# Design review: a nanobody against an alpha/beta fold hydrolase from Spartinivicinus

Target, alpha/beta fold hydrolase (possibly one domain of the full protein): MDGTGLIYNDFQQSLAHLNIHLTILHYPTNQVLTQPELLNQLDSALQQQNRPVWLIGESFGGHLAYQLAQQYPEKVNGLILVASFLTPPFFLLKLTPTLLIQASWLLLQKVGLLRKLAISVLLNKSCSDIIKAKLSNAIKQVDANVIASRFIQIKRLNIKSGQNNCHYLKPTSDLFVSNKAIHQLSQLFNKSICYPIKGTHFLLQTNPEKCAEVVYKIIREEYTCQEDGDVFTGE

Starting binder, a nanobody (VHH) numbered sequentially from its first residue: EVQLVESGGGLVQAGGSLRLSCVASGITLGNYQMAWYRQPPGNERDWVATINNKYTAYADSVKGRFTVSRDNAKNTLYLQMNSLEPEDTATYYCWDFEGDIWGQGTLVTVSS

Backbone model:
Amino acid sequence: MDGTGLIYNDFQQSLAHLNIHLTILHYPTNQVLTQPELLNQLDSALQQQNRPVWLIGESFGGHLAYQLAQQYPEKVNGLILVASFLTPPFFLLKLTPTLLIQASWLLLQKVGLLRKLAISVLLNKSCSDIIKAKLSNAIKQVDANVIASRFIQIKRLNIKSGQNNCHYLKPTSDLFVSNKAIHQLSQLFNKSICYPIKGTHFLLQTNPEKCAEVVYKIIREEYTCQEDGDVFTGE
Amino acid sequence: EVQLVESGGGLVQAGGSLRLSCVASGITLGNYQMAWYRQPPGNERDWVATINNKYTAYADSVKGRFTVSRDNAKNTLYLQMNSLEPEDTATYYCWDFEGDIWGQGTLVTVSS
Repeated sequence: MDGTGLIYNDFQQSLAHLNIHLTILHYPTNQVLTQPELLNQLDSALQQQNRPVWLIGESFGGHLAYQLAQQYPEKVNGLILVASFLTPPFFLLKLTPTLLIQASWLLLQKVGLLRKLAISVLLNKSCSDIIKAKLSNAIKQVDANVIASRFIQIKRLNIKSGQNNCHYLKPTSDLFVSNKAIHQLSQLFNKSICYPIKGTHFLLQTNPEKCAEVVYKIIREEYTCQEDGDVFTGE
Repeated sequence: EVQLVESGGGLVQAGGSLRLSCVASGITLGNYQMAWYRQPPGNERDWVATINNKYTAYADSVKGRFTVSRDNAKNTLYLQMNSLEPEDTATYYCWDFEGDIWGQGTLVTVSS
């Protein structure tokens, strides 16, 4: 969401211990980019890969990862979504004026007590003060105009269908993404396997080790899917 | 009120079989995802199997030995467990994605 990637160090280290290399992609915090412009920057990074990769999309980044997988199916082995959404994450978000979000963001940037309070709600007690400080800096670095643009893009999400398989890491304590939004997302894929993991919306920061273990099982062992619903009625 | 109730657990010798049931009430099992998880003693819950109307999926440790199925008329999810090993000893939970609801669990003990 912030585009800096600094808050992923614990997750990256957990994957490295499992012999999985994570490449973190960054995008500008001070430049308003349209959805096609954001995709174009990510496209270049994907095209430089010599072999197919797994894409991990967190939160807002999930729809970008989804669209890359759709555009380049032969470059993408699979899609792992973390606390993500492909439609607006709950209905009331559509009703919220963009100016209120922009003003709230500016307030968070200027008032350190409000920022501290927000971070304590978004993370949990087990997150280190280093992660909290990195998130605080990320909030201060992202322009309110960039947040407003991303908010507008979230309000307009209308992904209709997908062809790929999806693996979804679902936080148990997510304040932003409703079960309804995750349900709608799951219906867009041929196969969608959901993995509940203890943590908040910032799941890669609040439970990086379990996320890495699940990612490892997805990538290295590849769960087998069979088209069989041993269903006796209603089908 | 939505509830999931597991049954069918117990003590079994290695090589044996058990069939677990998970009866749903307050919701209608449809074309939606349900899953079995297990929690070995002293460990965290781990994924076992998933089913919806299009596919089933299994963890590698149980593939070929366990079969997940469901009966929508009875609102019941099943897990057929064959060739049981002591490592399969755990409390088994069913999980419904749509309701985000867990059952109470049923204990399976596999003796050597």

The structures and the binding effects described here are all computed predictions, and none of them is an experimental finding.

## CDR2 and CDR3 along the target strand

The first mutant changes the starting design at one CDR2 position, Y55Q. Following Y55Q, the binder–target complex shows impaired predicted binding, so the starting design remains the parent. In the parent, binder Y55 lies against target K191, S192 and C225, and its side chain hydrogen-bonds to the backbone of S192. Q55 has no reliably placed contacts in the model. Glutamine can still hydrogen-bond, but it has no aromatic ring. The likely reason for the loss is that the ring's broad contact surface matters here as well as the polar group.

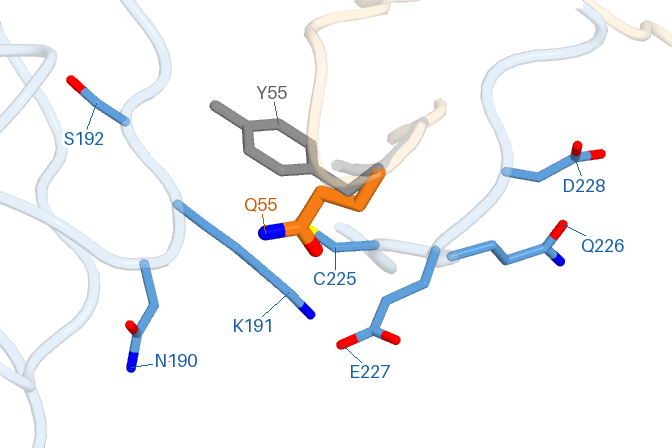
Close-up of Y55Q laid onto the parent's pose, with the old side chain in gray, the new one in orange and target residues including K191, S192 and C225 in blue. Only one of the repeated predictions is pictured each time, with dashes for its possible hydrogen bonds; only those that persist from model to model count as bonds in the text.

The next mutant moves to CDR3 with W95M. The predicted affinity of the W95M variant, set against the running best, comes out behind, and the parent stays as it was. Binder W95 covers target C194 and P196, on the same strand that Y55 reaches from CDR2. M95 is also hydrophobic, but the model gives it no dependable position against the target. Methionine is slimmer and more flexible than tryptophan and has no ring, so it probably covers this patch less completely. Being hydrophobic does not seem to be enough at this position.

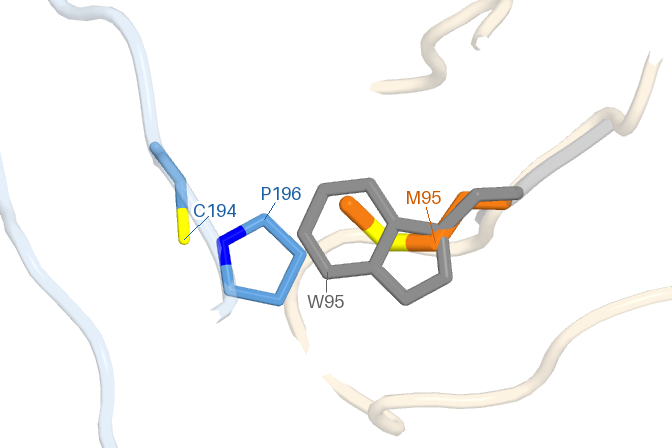
Close-up of W95M, with target residues C194 and P196 drawn.

## The CDR2 loop and its CDR1 neighbor

N53I replaces a polar CDR2 residue with a branched hydrophobic one. As for N53I, the binder ends up binding better in the prediction, and the mutation is carried forward into a new parent. The contacts say little about why. Neither N53 nor I53 holds a steady contact with the target. The one recorded gain is nearby, where binder A57 now rests against target I193. A small adjustment of the CDR2 loop could link the two, but the contacts do not establish it.

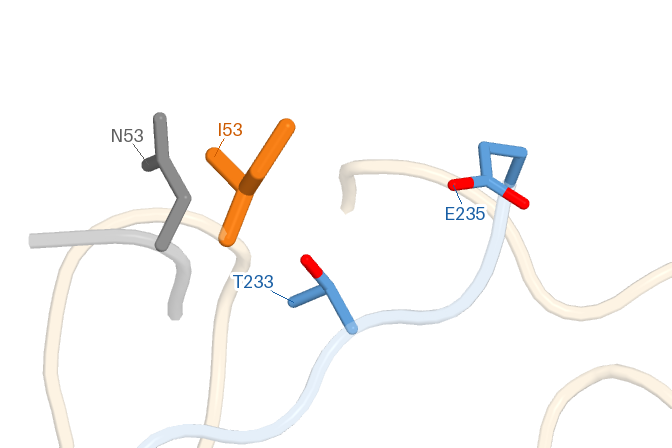
Close-up of N53I, with target residues T233 and E235 drawn.

On the parent that now carries I53, the next mutation is T56Y, also in CDR2. For T56Y, the model expects binding to fall, and the parent is kept. Binder T56 shares a backbone-to-backbone hydrogen bond with target Q226, and it also lies against V231. With tyrosine in its place, the model no longer settles on a trustworthy arrangement for this residue. Tyrosine is much larger than threonine, so crowding is a plausible reason. An added aromatic ring does not help at this position in the prediction, even though Y55 is right beside it.

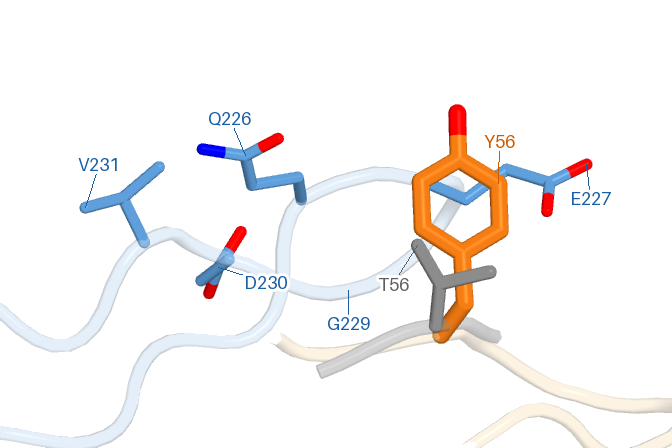
Close-up of T56Y, with target residues Q226, E227, G229, D230 and V231 drawn.

Y32N takes the review to CDR1, where the parent's tyrosine sits against H183 on a target helix. The Y32N variant's engagement with the target likely fades, and the predicted loss is large. The parent is unchanged. N32 has no contact that the model places with confidence. Asparagine is polar and much smaller than tyrosine, and it has no ring to lay against the histidine. Loss of that aromatic surface is the simplest reading of the result.

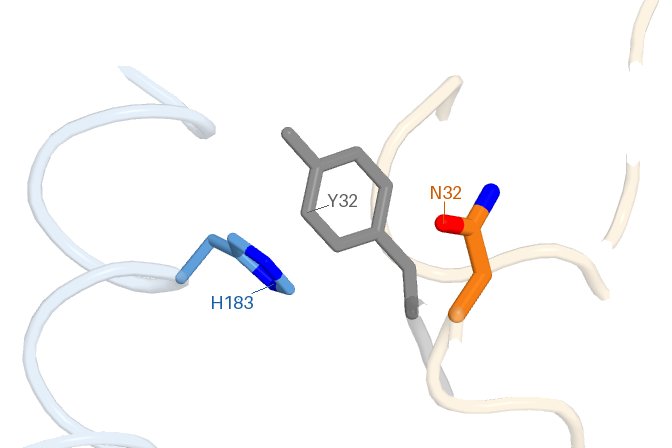
Close-up of Y32N, with target residue H183 drawn.

Back in CDR2, A57P alters the small residue that rests on target I193. If you make A57P in this binder, predicted binding to the target goes down, and A57 stays in the parent. P57 still touches I193, so that contact cannot account for the drop. What does change is the pose of the binder as a whole, which shifts. Proline restricts the backbone in a way alanine does not, and that may be what disturbs the fit of the loop.

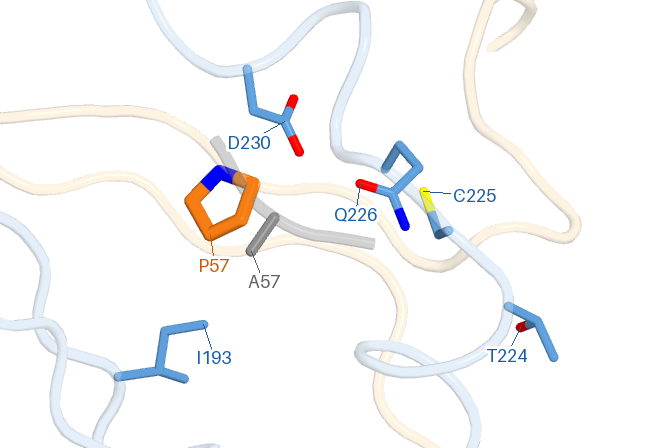
Close-up of A57P, with target residues I193, T224, C225, Q226 and D230 drawn.

## CDR3 between the strand and the helices

F97L exchanges an aromatic CDR3 residue for a smaller aliphatic one. Following F97L, the binder–target complex shows improved predicted binding, and L97 joins I53 in the new parent. In the old parent, F97 lies against target K170, I182, H183 and C194. L97 keeps the first three, gives up C194 and gains N179, to which its backbone also hydrogen-bonds. The pose shifts, and other binder residues pick up contacts as it does: Y32 reaches K180, Q33 touches I193, and the backbone of E98 hydrogen-bonds to N179. A plausible reason is that the smaller side chain lets CDR3 settle closer to N179 while staying hydrophobic.

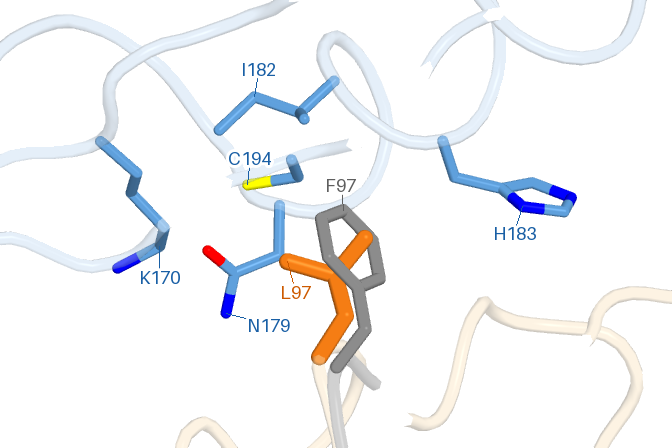
Close-up of F97L, with target residues K170, N179, I182, H183 and C194 drawn.

Two positions along the same loop, G99Y puts a large aromatic side chain where there was none. The predicted affinity of the G99Y variant, set against the running best, comes out about even, so the parent keeps its glycine. G99 has no steady contact with the target, and Y99 manages only a slight brush against N179. The pose shifts, and binder D60 loses its contact with target E221. The new ring finds little to hold, which fits the absence of a clear predicted gain.

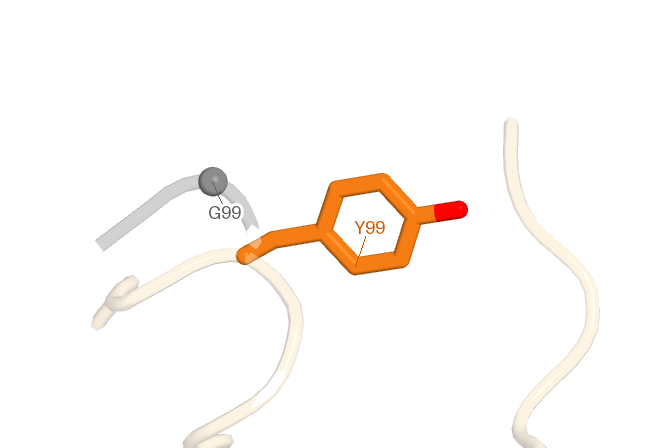
Close-up of G99Y, with no target residue close enough to be drawn.

## The CDR1 edge and the far end of CDR2

The next mutant makes two changes together, N31D + A59K, one in CDR1 and one in CDR2. As for N31D + A59K, the binder ends up binding better in the prediction, and both mutations enter the parent alongside I53 and L97. Residue 31 grazes target H183 both before and after the change. At position 59, alanine's slight contact with E221 gives way to a slight contact between K59 and target E222 and Y223.

The larger changes lie in the neighboring framework. Binder D46 gains a hydrogen bond to Y223, while W47 lies against Y223 and hydrogen-bonds to it through its backbone. In exchange, Q33 loses I193 and D60 loses E221. A positive lysine beside the acidic E222 is favorable in charge, which may contribute. Because the two mutations were made together, the predicted gain cannot be assigned to either one.

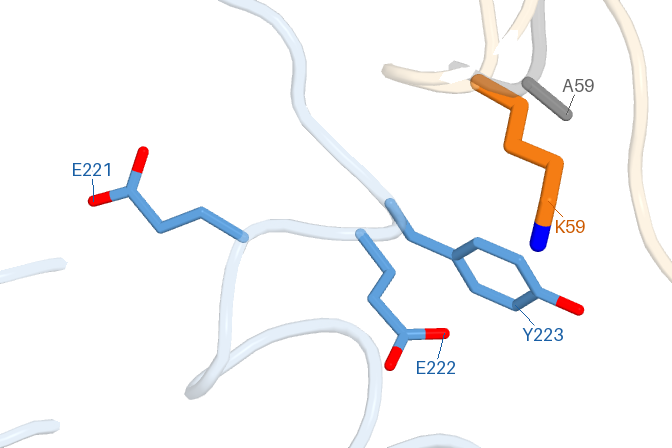
Close-up of A59K from the N31D + A59K mutant, with target residues E221, E222 and Y223 drawn.

## The CDR3 hydrophobic pair

W95I + L97H changes both of the CDR3 side chains that cover the strand and the adjoining helix. For W95I + L97H, the model expects binding to fall, and by a large margin. The parent is retained. In it, W95 covers target K170, C194 and P196, while L97 lies against K170, N179, I182 and H183 and hydrogen-bonds to N179 through its backbone. Neither I95 nor H97 is placed with any confidence. The pair swaps a broad aromatic for a smaller aliphatic residue and a hydrophobic residue for a more polar one, so a weaker hydrophobic contact is the likely cause. How much each mutation costs cannot be told from this mutant.

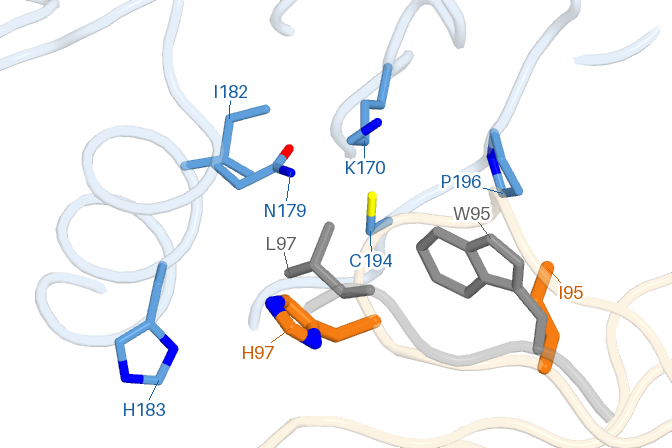
Close-up of W95I + L97H, with target residues K170, N179, I182, H183, C194 and P196 drawn.

## CDR1 facing the H183 helix

Y32H tests a smaller, more polar aromatic residue in CDR1. The Y32H variant's engagement with the target likely fades, and tyrosine stays in the parent. Y32 lies against target K180 and H183, whereas H32 only skims H183. Elsewhere the changes run both ways. Binder K54 gains a hydrogen bond to the backbone of Q187 and L97 regains C194, but Q33 loses C194, and the backbone hydrogen bonds from W47 to Y223 and from L97 to N179 disappear. Histidine keeps an aromatic ring but offers less surface than tyrosine, which probably explains the weaker hold on the helix.

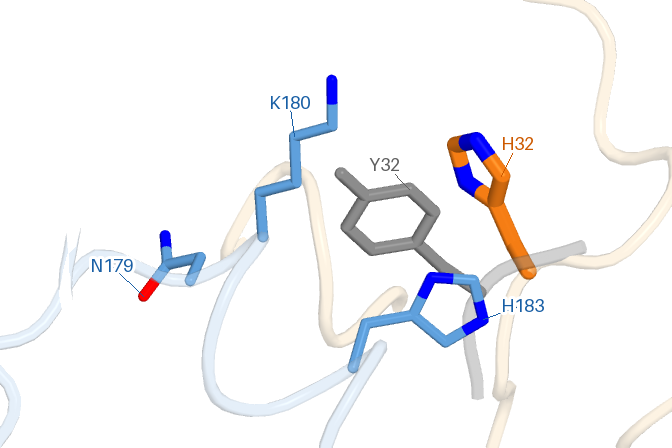
Close-up of Y32H, with target residues N179, K180 and H183 drawn.

Next door, D31T removes the negative charge at position 31. If you make D31T in this binder, predicted binding to the target stays about where it was, and D31 is kept. D31 only grazes target H183, while T31 forms a hydrogen bond to it. That extra bond brings no clear predicted benefit, perhaps because this position contributes little overall. The result also suggests that a negative charge is not essential here, though it does not reveal what N31D did alone.

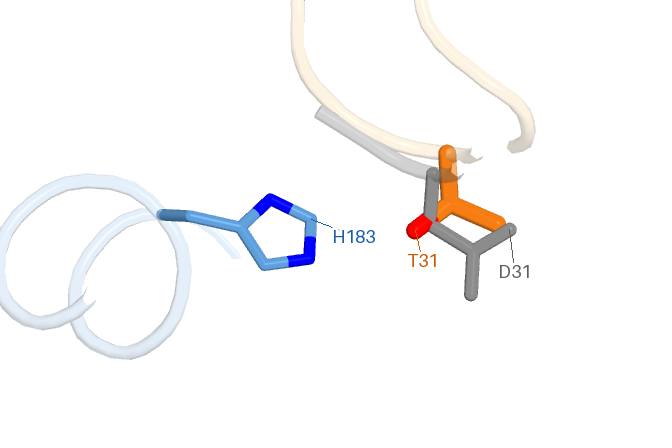
Close-up of D31T, with target residue H183 drawn.

## CDR3 beside K170 and N179

L97R puts a long, positively charged side chain at the CDR3 position now held by leucine. Following L97R, the binder–target complex shows severely impaired predicted binding, and the parent keeps L97. R97 is not short of contacts: it lies against target I182, H183 and C194 and hydrogen-bonds to H183. It loses K170 and N179, however, along with the backbone hydrogen bond to N179. Y32 also lets go of K180, Q33 of C194 and D60 of E222, while K54 gains a bond to the backbone of Q187. Arginine shares its positive charge with nearby K170 and K180, so repulsion is a reasonable explanation.

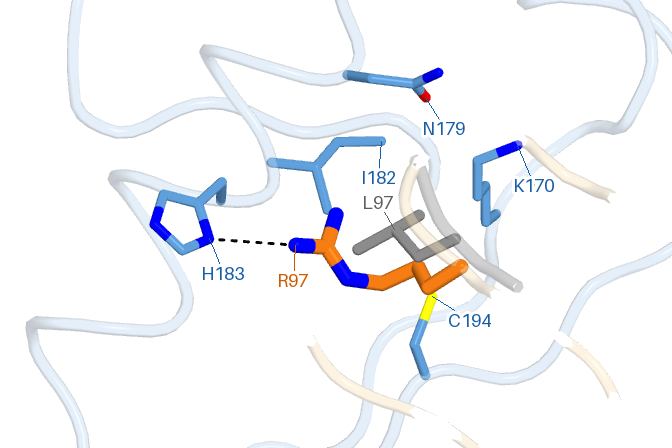
Close-up of L97R, with target residues K170, N179, I182, H183 and C194 drawn.

G99Y then returns on the current parent, which carries D31 and K59 as well as I53 and L97. The predicted affinity of the G99Y variant, set against the running best, again comes out about even, and glycine stays. Both G99 and Y99 make only a marginal contact with target N179. The neighboring D100 loses its packing against K170. As on the earlier parent, the added ring gains no real foothold, which is consistent with the flat result.

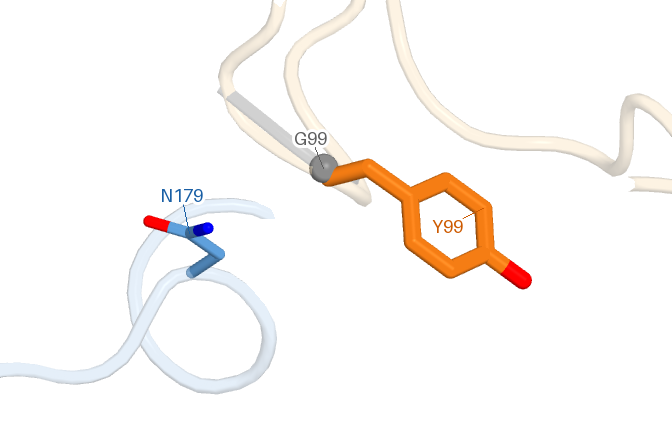
Close-up of G99Y on the later parent, with target residue N179 drawn.

## The best design as a whole

The overall best is the parent carrying N31D, N53I, A59K and F97L, and its binding is predicted to be far better than that of the starting design: EVQLVESGGGLVQAGGSLRLSCVASGITLGDYQMAWYRQPPGNERDWVATINIKYTAYKDSVKGRFTVSRDNAKNTLYLQMNSLEPEDTATYYCWDLEGDIWGQGTLVTVSS

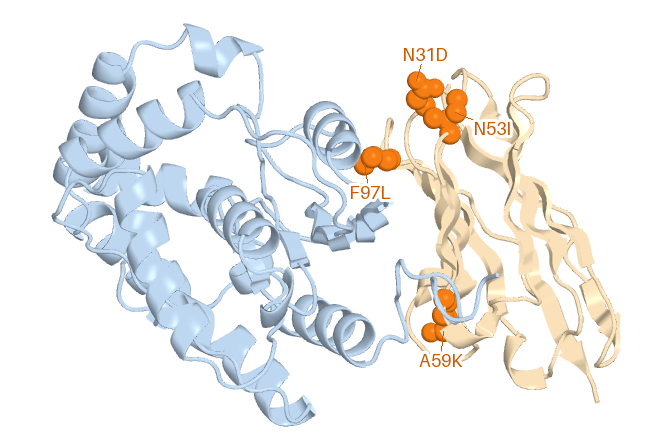
The whole final complex, with the target in pale blue, the binder in pale orange and the side chains that differ from the start shown as orange spheres.

## What this target wants from a binder

The predictions favor a broad hydrophobic and aromatic surface over the target strand from K191 to P196 and the helix carrying N179, I182 and H183. At position 32 they favor tyrosine: histidine is predicted to be worse and asparagine far worse. Position 55 also favors tyrosine, which combines a ring with a hydrogen bond to S192. Position 95 favors tryptophan. Methionine is predicted to weaken binding there, and isoleucine appears only in a poor double mutant.

Position 97 favors a compact hydrophobic side chain, with leucine ahead of phenylalanine. Arginine is best avoided beside K170, and histidine is doubtful, having been tried only together with W95I. In CDR2, the predictions favor keeping T56 and A57 over a bulky tyrosine or a rigid proline. I53 is favored too, though its contacts do not show why.

Charge deserves attention at the edges. Acidic binder residues suit the target's lysines, as in the modelled salt bridges from D100 to K170, D46 to K217 and E44 to K210, although none of these was tested by mutation. K59 beside E222 follows the same logic, but its benefit is not separated from that of N31D. Positions 31 and 99 look tolerant in the changes tried, D31T and G99Y, so they offer room for other needs more than a clear route to tighter predicted binding.